A binder for this site on 5-formyltetrahydrofolate cyclo-ligase from Staphylococcaceae faces a mixed surface. Lysines, an arginine and glutamates lie among aliphatic and aromatic side chains, spread over helices and loops. The chemical problem is to cover the nonpolar parts without stripping water from charged groups and leaving them unpaired.

The target sequence is: MSKKESRKQMIERLSNLDEEYKQQQENVLKSELLDYIKGNDFKSVGIVLSMPHEMDTDKIILSLLDDGIEVYNPVCDYEEKVMHFYPFTTMDEVKKDEKGIRIPPVTTPYNDFDLVVVPGLVFDEEGYRIGYGGGYYDKFLKDFQGHKVSVIFEEQFGEVEKESHDIPVDFIITPERKLNAKAGR

The starting design is a helical minibinder of 65 residues: MVKIERSEAKELVEELLDEFFDNEGNGEALYFAVEFLKIMKKNEGDDEFDVDEEELKKVKKILGI

Structure prediction before any mutation:
């Protein structure tokens, strides 16, 4: 199965999740991620403004701000094919970029936060992932010095063909378990 | 609201996902693909179902049809 076929199948699988089940799973994931952040005393977090098939990050972002934790959202530069993070302050200022992706105001970038929550479609237990195909996170993670975590549904585990420039995450949180992916490699 | 055949919705979803993955992440295409998948799931077992006419127009514009 090609990476493109794997991506399409995962989007279909996630879109077919029962809504009540998905919401219950998201509540667990939010709680576990917030506990992980507090337990490690992280003060600044890079996290996406989620798309509809992804785990909903809106409530997580608002909870982080309520706890006094700084939140940064990614913005892609499609011409240079790089990604930078920018401060999130309020949902009212969120807009869509030229590709229809939600972004914060593009002000002064800041990439030196404590923890990045890395999105993806398929993950293995070593922390490697199939992303959306642009390589933006692999490029960003190359120079990122903080902690790397992914927050996913169990349905997202699968086979990942590893490539030489792929950068795995350190830790994976699901509603059922917490994996130290770094330790397993 | 307008009626769409399940088979037509499946084709639109496939084309929208191709648009997203082949053209550097047209996020609007992905948004509508996911919305149509959810509608198809909600209407599981039906050969046709209702969709928002304005959303269908937007989908057709994205796909150039």
């Amino acid at each position: 199965m090609s990476k493109k076929e794997s991506r399409k199948q995962m989007i279909e699988r996630l879109s077919n999740l029962d809504e009540e089940y998905k919401q219950q799973q998201e509540n667990v994931l939010k709680s576990e991620l917030l506990d992980y952040i507090k337990g490690n005393d992280f003060k600044s977090v890079g996290i996406v403004l989620s798309m509809p098939h992804e785990m909903d990050t809106d409530k997580i972002i608002l909870s982080l701000l309520d706890d006094g934790i700084e939140v940064y959202n990614p913005v892609c530069d499609y011409e240079e094919k790089v990604m930078h993070f920018y401060p999130f302050t309020t949902m009212d200022e969120v807009k869509k970029d030229e590709k229809g992706i939600r972004i914060p105001p593009v002000t002064t970038p800041y990439n030196d936060f404590d923890l990045v929550v890395v999105p993806g479609l398929v993950f293995d237990e070593e922390g490697y992932r199939i992303g959306y195909g642009g390589g933006y996170y692999d490029k960003f993670l190359k120079d990122f010095q903080g902690h790397k975590v992914s927050v996913i549904f169990e349905e997202q585990f699968g086979e990942v063909e590893k490539e030489s420039h792929d950068i795995p995450v350190d830790f994976i949180i699901t509603p059922e378990r917490k994996l130290n992916a770094k330790a397993g490699r | 609201m307008v009626k769409i055949e399940r088979s037509e919705a499946k084709e639109l979803v496939e084309e929208l996902l191709d648009e997203f993955f082949d053209n550097e992440g047209n996020g609007e295409a992905l948004y509508f693909a996911v919305e149509f998948l959810k509608i198809m799931k909600k209407n599981e077992g039906d050969d046709e179902f209702d969709v928002d006419e304005e959303e269908l127009k937007k989908v057709k514009k994205i796909l150039g049809i």

All structures and binding outcomes here are computed, with no measurements behind them. Each step makes one or two replacements in the template, meaning the best design so far, and is judged against it.

The first step changes lysine 10 to arginine, in the binder's first helix. The binder with this replacement is predicted to outbind the template. Lys10 has no steady partner on the target, whereas Arg10 forms a salt bridge with the target's Glu12. Arginine reaches a little farther than lysine, and its flat guanidinium group can offer a carboxylate two hydrogen bonds, which may be why it holds a pairing that lysine misses. Arg10 becomes part of the template.

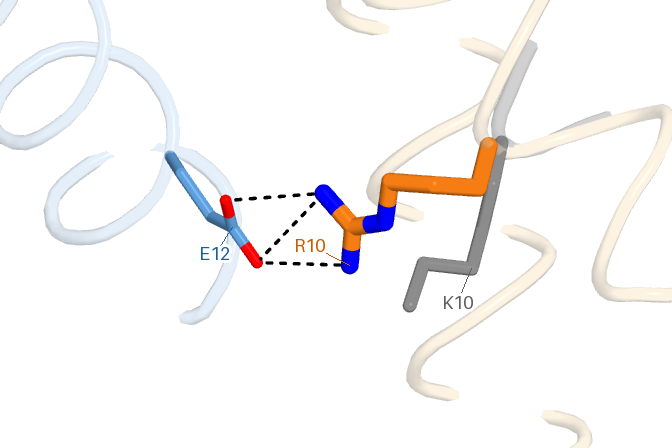
Binder lysine 10 to arginine beside target Glu12, with the old side chain in gray, the new one in orange and the target's residues in blue. In every panel, a dashed line is a polar contact in that particular model; the text follows the consensus of the predictions, so the two can differ.

Next come leucine 17 to valine, in the first helix, and glutamate 28 to arginine, in the second. Introducing the pair lowers the binder's predicted affinity. Leu17 rests against the target's Lys8 and Ile11, but the shorter valine reaches only Lys8, and the binder's Phe21 loses its own contact with that lysine. Glu28 only grazes target Lys99, while Arg28 hydrogen-bonds to the backbone of target Glu98, pairs backbone to backbone with Lys99 and lies against Gly100. The lost packing may outweigh these additions, though the two effects cannot be separated here. Neither replacement is kept.

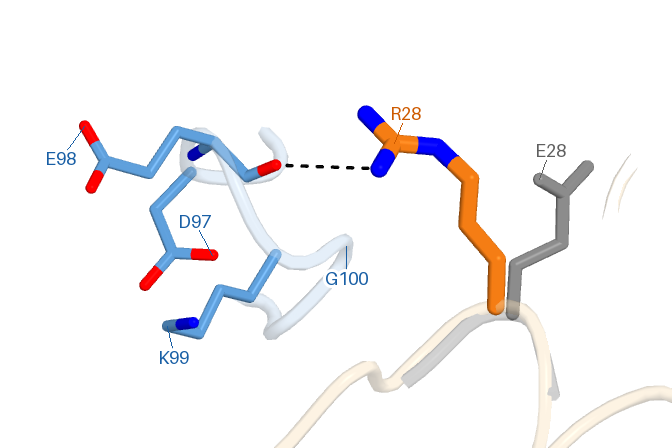
Binder glutamate 28 to arginine, with target Asp97, Glu98, Lys99 and Gly100.

The following step takes aspartate 18 to valine, in the first helix. When it is introduced, the modelled complex is far weaker. Asp18 forms salt bridges with both Lys4 and Lys8 of the target, and valine merely brushes Lys8. A hydrocarbon side chain offers nothing to their ammonium groups, so the loss of both ion pairs is the likely cause. The template keeps Asp18.

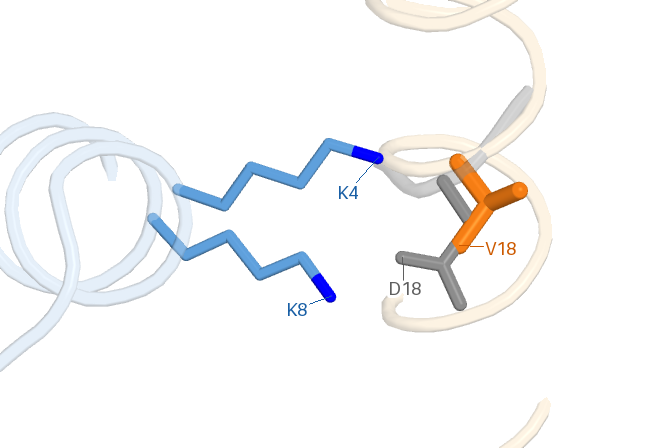
Binder aspartate 18 to valine, with target Lys4 and Lys8.

Leucine 17 to isoleucine is then tried alone. In this variant, predicted recognition of the target is poorer. Like valine, isoleucine keeps the contact with target Lys8 and loses Ile11, and the binder's Phe21 again comes away from Lys8. Leucine and isoleucine have the same atoms, so shape is the probable issue: isoleucine and valine both branch at the beta carbon, next to the backbone, whereas leucine carries its fork farther out. Leu17 stays.

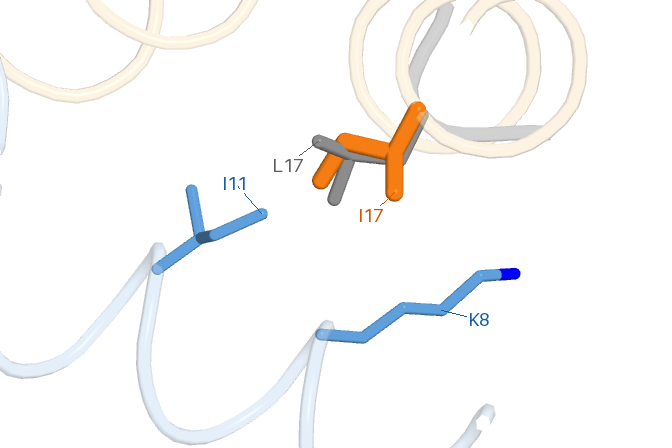
Binder leucine 17 to isoleucine, with target Lys8 and Ile11.

In the second helix, the next step changes valine 34 to isoleucine. The variant's computed grip on the target loosens. Both side chains lean on target His53, so the extra carbon brings no new partner, while the binder's Phe21 loses touch with target Ile11. The added bulk may shift how the binder sits, a reminder to look beyond the replaced residue. The template retains Val34.

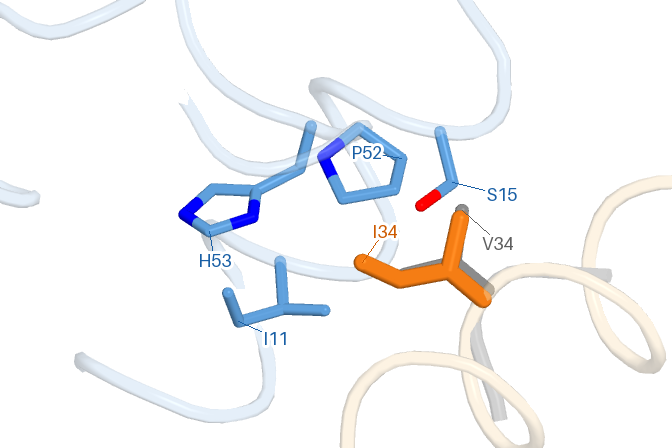
Binder valine 34 to isoleucine, with target Ile11, Ser15, Pro52 and His53.

Two replacements in the first helix follow, arginine 10 to asparagine and leucine 17 to tyrosine. Versus the template, this variant is expected to be much the weaker binder. Short, neutral Asn10 gives up the salt bridge to target Glu12 and finds no lasting substitute. Tyr17 still meets target Lys8 and Ile11, as leucine does. The lost bridge plausibly contributes, and the large ring may fit less well despite having the same neighbours, but their shares of the loss are unknown. Both replacements are dropped.

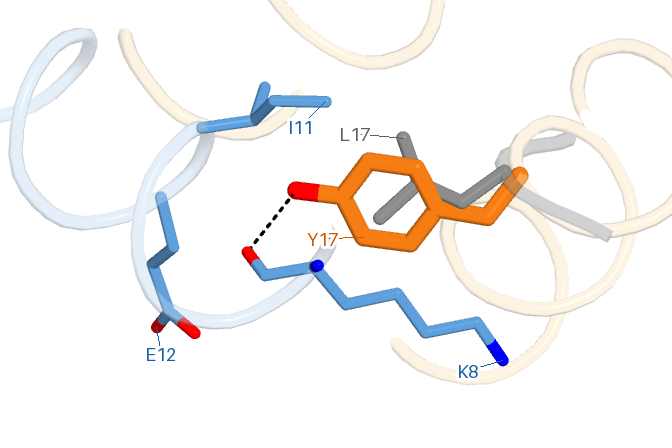
Binder leucine 17 to tyrosine, with target Lys8, Ile11 and Glu12.

Near the end of the first helix, another step takes phenylalanine 21 to alanine. This binder is predicted to underperform the template by a wide margin. The phenyl ring touches the target's Arg7, Lys8, Ile11, Leu121 and Tyr132, whereas alanine's methyl group meets only Lys4. The binder's Phe20 picks up target Ile11, but its Glu14 comes close to the like charge of target Glu12. Removing so much nonpolar bulk probably leaves this part of the interface underfilled. The template is unchanged.

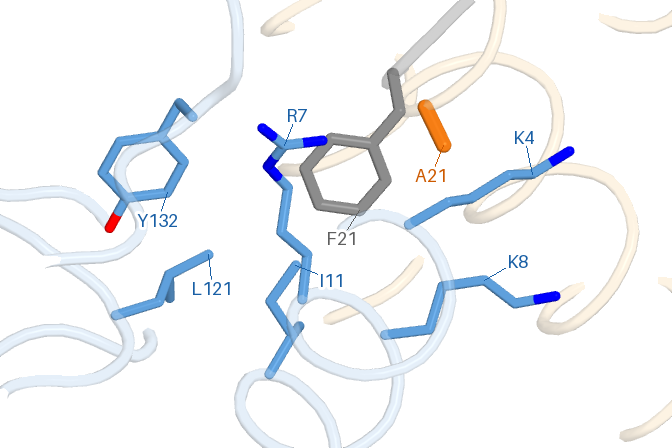
Binder phenylalanine 21 to alanine, with target Lys4, Arg7, Lys8, Ile11, Leu121 and Tyr132.

The next step combines glutamate 24 to aspartate, in the loop between the first two helices, with tyrosine 31 to arginine, in the second helix. Introducing them raises the computed affinity. Glu24 has a salt bridge to target Lys81 and a backbone hydrogen bond to Lys99. Asp24, one carbon shorter, keeps the bridge and trades the Lys99 bond for a hydrogen bond and packing with target Tyr136. Arg31 lies against target Pro52, as the tyrosine does, although it brings a positive charge near Lys96.

Elsewhere, the binder's Phe20 gains contact with target Met51, and its Glu28 forms a salt bridge with Lys96, which may offset that repulsion. The benefit could come from either replacement or both, and both enter the template.

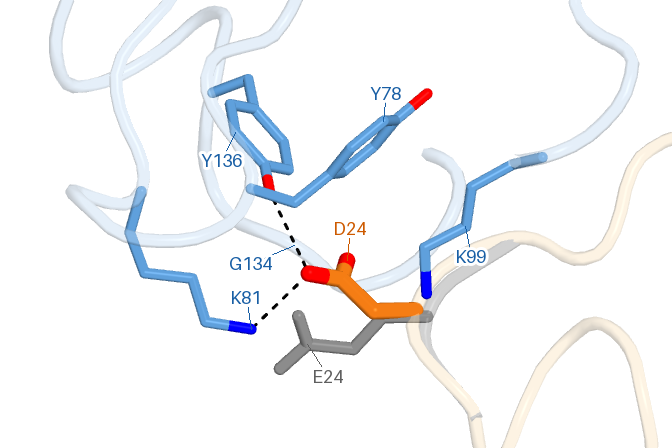
Binder glutamate 24 to aspartate, with target Tyr78, Lys81, Lys99, Gly134 and Tyr136.

Back in the first helix, glutamate 14 to aspartate is tried. With this replacement, the modelled complex is about as tight as before. Glu14 lies along target Lys8 and forms a salt bridge with it, while Asp14 hardly reaches it. The bridge seems dispensable, perhaps because the binder's Asp18 also pairs with Lys8. Salt bridges that look alike in a structure need not be worth the same. The template keeps Glu14.

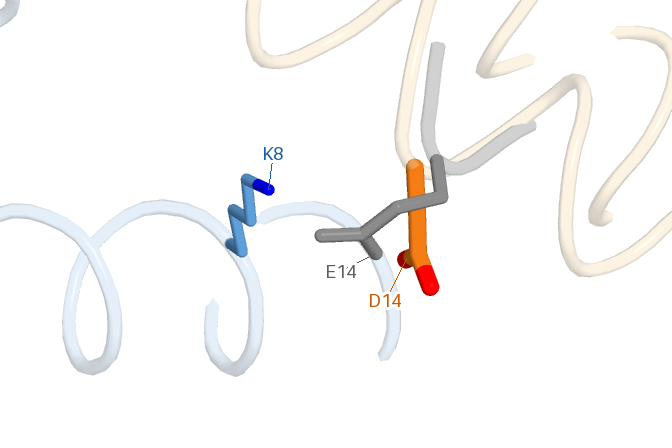
Binder glutamate 14 to aspartate, with target Lys8.

A step in the binder's loop changes asparagine 26 to glutamate. Recognition of the target is predicted to be poorer. Neither side chain makes much contact: Asn26 skims target Lys99, and Glu26 skims Glu98 and Lys99. However, the binder's Asn23 loses its backbone hydrogen bond to Lys99, and its Val34 parts from target Pro52. Asparagine readily adopts turn conformations that are less comfortable for glutamate, so it may help by shaping the loop. Asn26 remains.

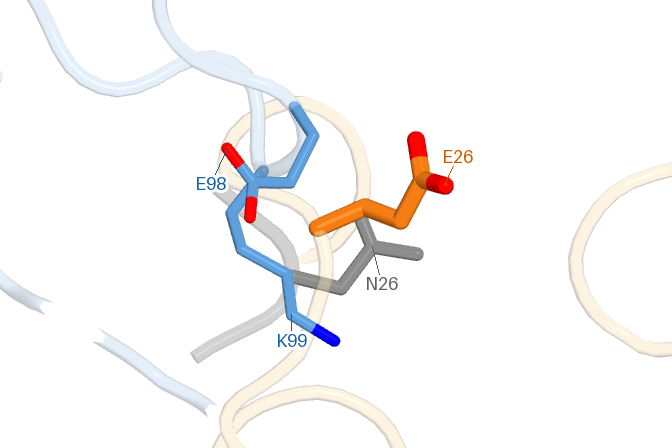
Binder asparagine 26 to glutamate, with target Glu98 and Lys99.

Leucine 30 to glutamine and lysine 38 to isoleucine then arrive together in the second helix. The variant's predicted grip loosens greatly. Leu30 nestles among the target's Ile11, Met51 and His53. Gln30 hydrogen-bonds to His53 and touches it and Tyr132, but leaves the two nonpolar partners. Lys38 has a salt bridge with target Glu19 in this template, whereas Ile38 only brushes Ser15. The binder's Val34 gains contact with His53, and its Asp24 loses packing against target Tyr136. Giving up both hydrophobic contact and an ion pair could explain the size of the drop, and neither replacement is carried forward.

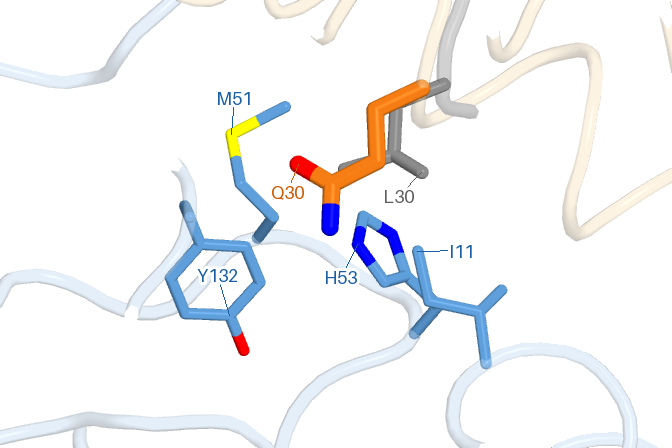
Binder leucine 30 to glutamine, with target Ile11, Met51, His53 and Tyr132.

In the same helix, the next step pairs leucine 30 to tyrosine with lysine 41 to glutamate. Against the template, this variant is computed to be a far weaker binder. Tyr30 keeps leucine's contacts with target Ile11, Met51 and His53 and adds a hydrogen bond to His53. Glu41 touches target Asn16, just as Lys41 does, and the binder's Val34 moves from target Pro52 to His53. These contacts do not explain so large a loss. Crowding by the ring and the charge reversal are both possible causes, and the template stays as it is.

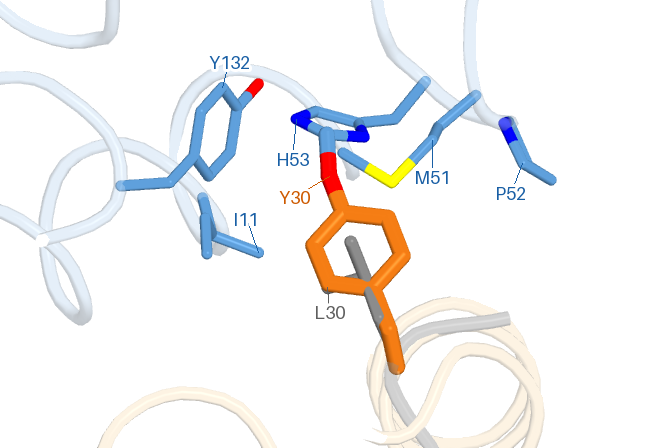
Binder leucine 30 to tyrosine, with target Ile11, Met51, Pro52, His53 and Tyr132.

Phenylalanine 21 to leucine comes next, along with glutamate 55 to aspartate in the third helix. The binder with both is predicted to outbind the template. Leu21 keeps the ring's contacts with target Arg7 and Lys8 but lacks those with Ile11, Leu121 and Tyr132. Binder position 55 has no steady target contact in either form, and the binder's Asp24 gains packing against target Tyr78.

The contacts alone do not readily account for the gain. Given the alanine result, one reading is that position 21 needs substantial nonpolar bulk, and that leucine supplies enough while letting the nearby loop settle. An indirect effect of Asp55 cannot be excluded. Both replacements join the template.

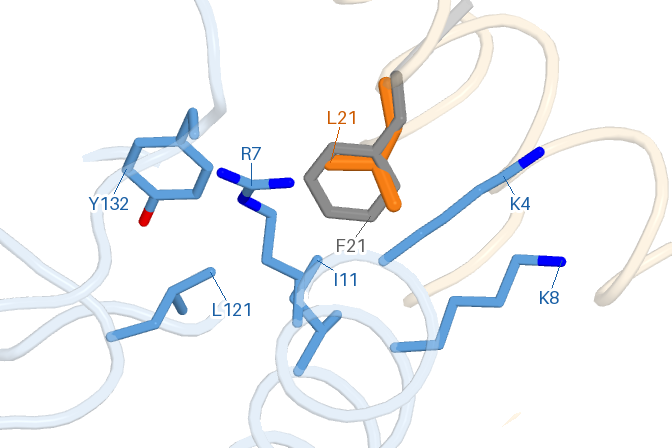
Binder phenylalanine 21 to leucine, with target Lys4, Arg7, Lys8, Ile11, Leu121 and Tyr132.

Valine 34 to isoleucine returns, now with leucine 37 to methionine, one turn along the second helix. Introducing these lowers the expected affinity. Val34 touches target Pro52, and Ile34 extends to Ser15 and His53 as well. Leu37 lies against target Glu12 and Ser15, while Met37 keeps only Glu12. The binder's Phe20 gains target Ile11, and its Lys41 hydrogen-bonds to the backbone of Asn16, but its Leu30 loses His53 and its Glu28 loses the bridge to Lys96. Both Ile34 variants disturb contacts elsewhere, which suggests that the larger residue is awkward to accommodate, though methionine may also contribute here. Val34 and Leu37 stay.

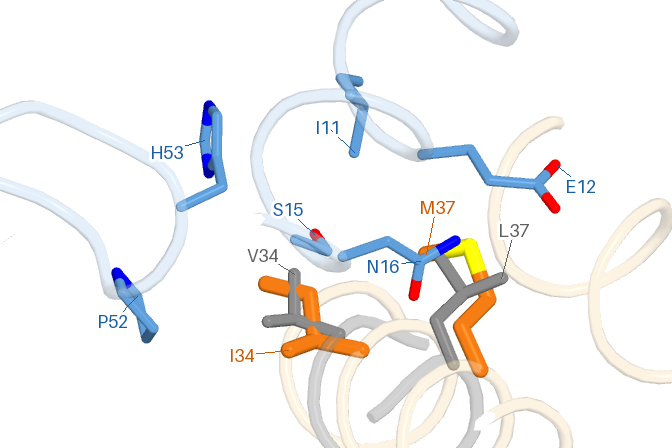
Binder valine 34 to isoleucine and leucine 37 to methionine, with target Ile11, Glu12, Ser15, Asn16, Pro52 and His53.

Glutamate 14 to aspartate is tried again, on the template that now carries Leu21. The modelled complex is essentially no different in strength. The salt bridge with target Lys8 gives way to a backbone hydrogen bond to the same residue. The binder's Asp18 gains packing against target Lys4, while its Leu21 loses Lys8 and its Leu30 loses Ile11. As before, either acidic side chain appears acceptable, and Glu14 is retained.

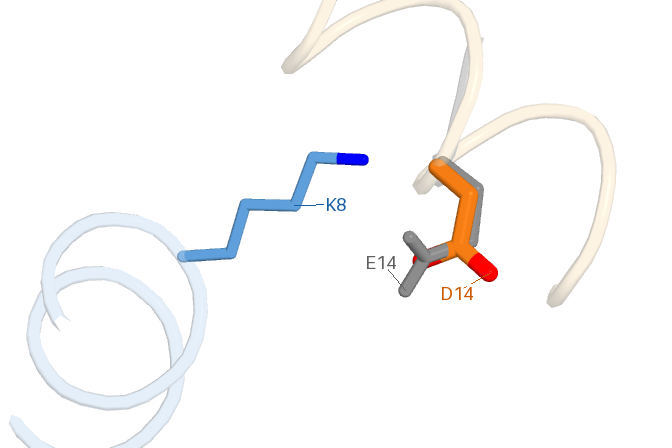
Binder glutamate 14 to aspartate, shown beside target Lys8.

The best design overall carries lysine 10 to arginine, phenylalanine 21 to leucine, glutamate 24 to aspartate, tyrosine 31 to arginine and glutamate 55 to aspartate. It is predicted to bind far better than the starting design, and its interface is modelled with confidence.

Its sequence is: MVKIERSEARELVEELLDEFLDNDGNGEALRFAVEFLKIMKKNEGDDEFDVDEEDLKKVKKILGI

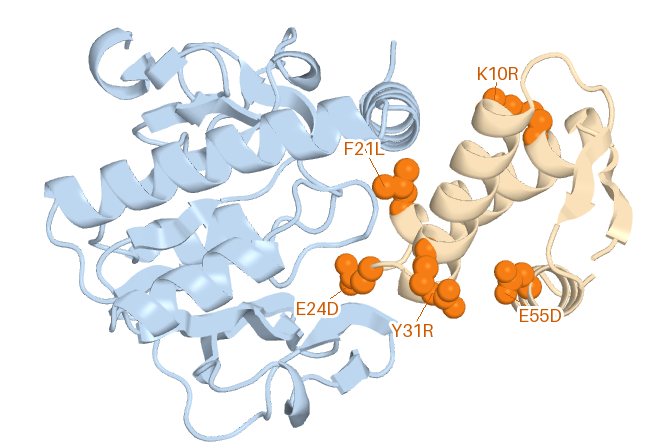
The whole final complex, with the target in pale blue, the binder in pale orange and the side chains that differ from the start as orange spheres.

For this target, the predictions favor a first helix with complementary charges: arginine at binder position 10 for target Glu12, and aspartate at 18 for target Lys4 and Lys8. Position 14 accepts either acid. Among these charges they favor leucine at 17, reaching target Ile11, and a sizeable nonpolar residue at 21 against target Arg7 and Lys8, with no need for an aromatic ring.

In the binder's loop, they favor asparagine at 26 and an acid at 24 facing target Lys81. Aspartate there also meets Tyr136, though its advantage is seen only together with Arg31. On the second helix, the preferred designs keep Leu30 against target Ile11, Met51 and His53, compact Val34 against Pro52, and Leu37 against Glu12 and Ser15.

The predictions disfavor beta branching at binder position 17, a nonpolar residue in place of Asp18, a very small side chain at 21, glutamate at 26 and isoleucine at 34. Glutamine and tyrosine at 30 also look risky, although each is tested only alongside another replacement. Both add a hydrogen bond in a design predicted to bind far more weakly, so a new contact is best weighed against what happens across the rest of the interface.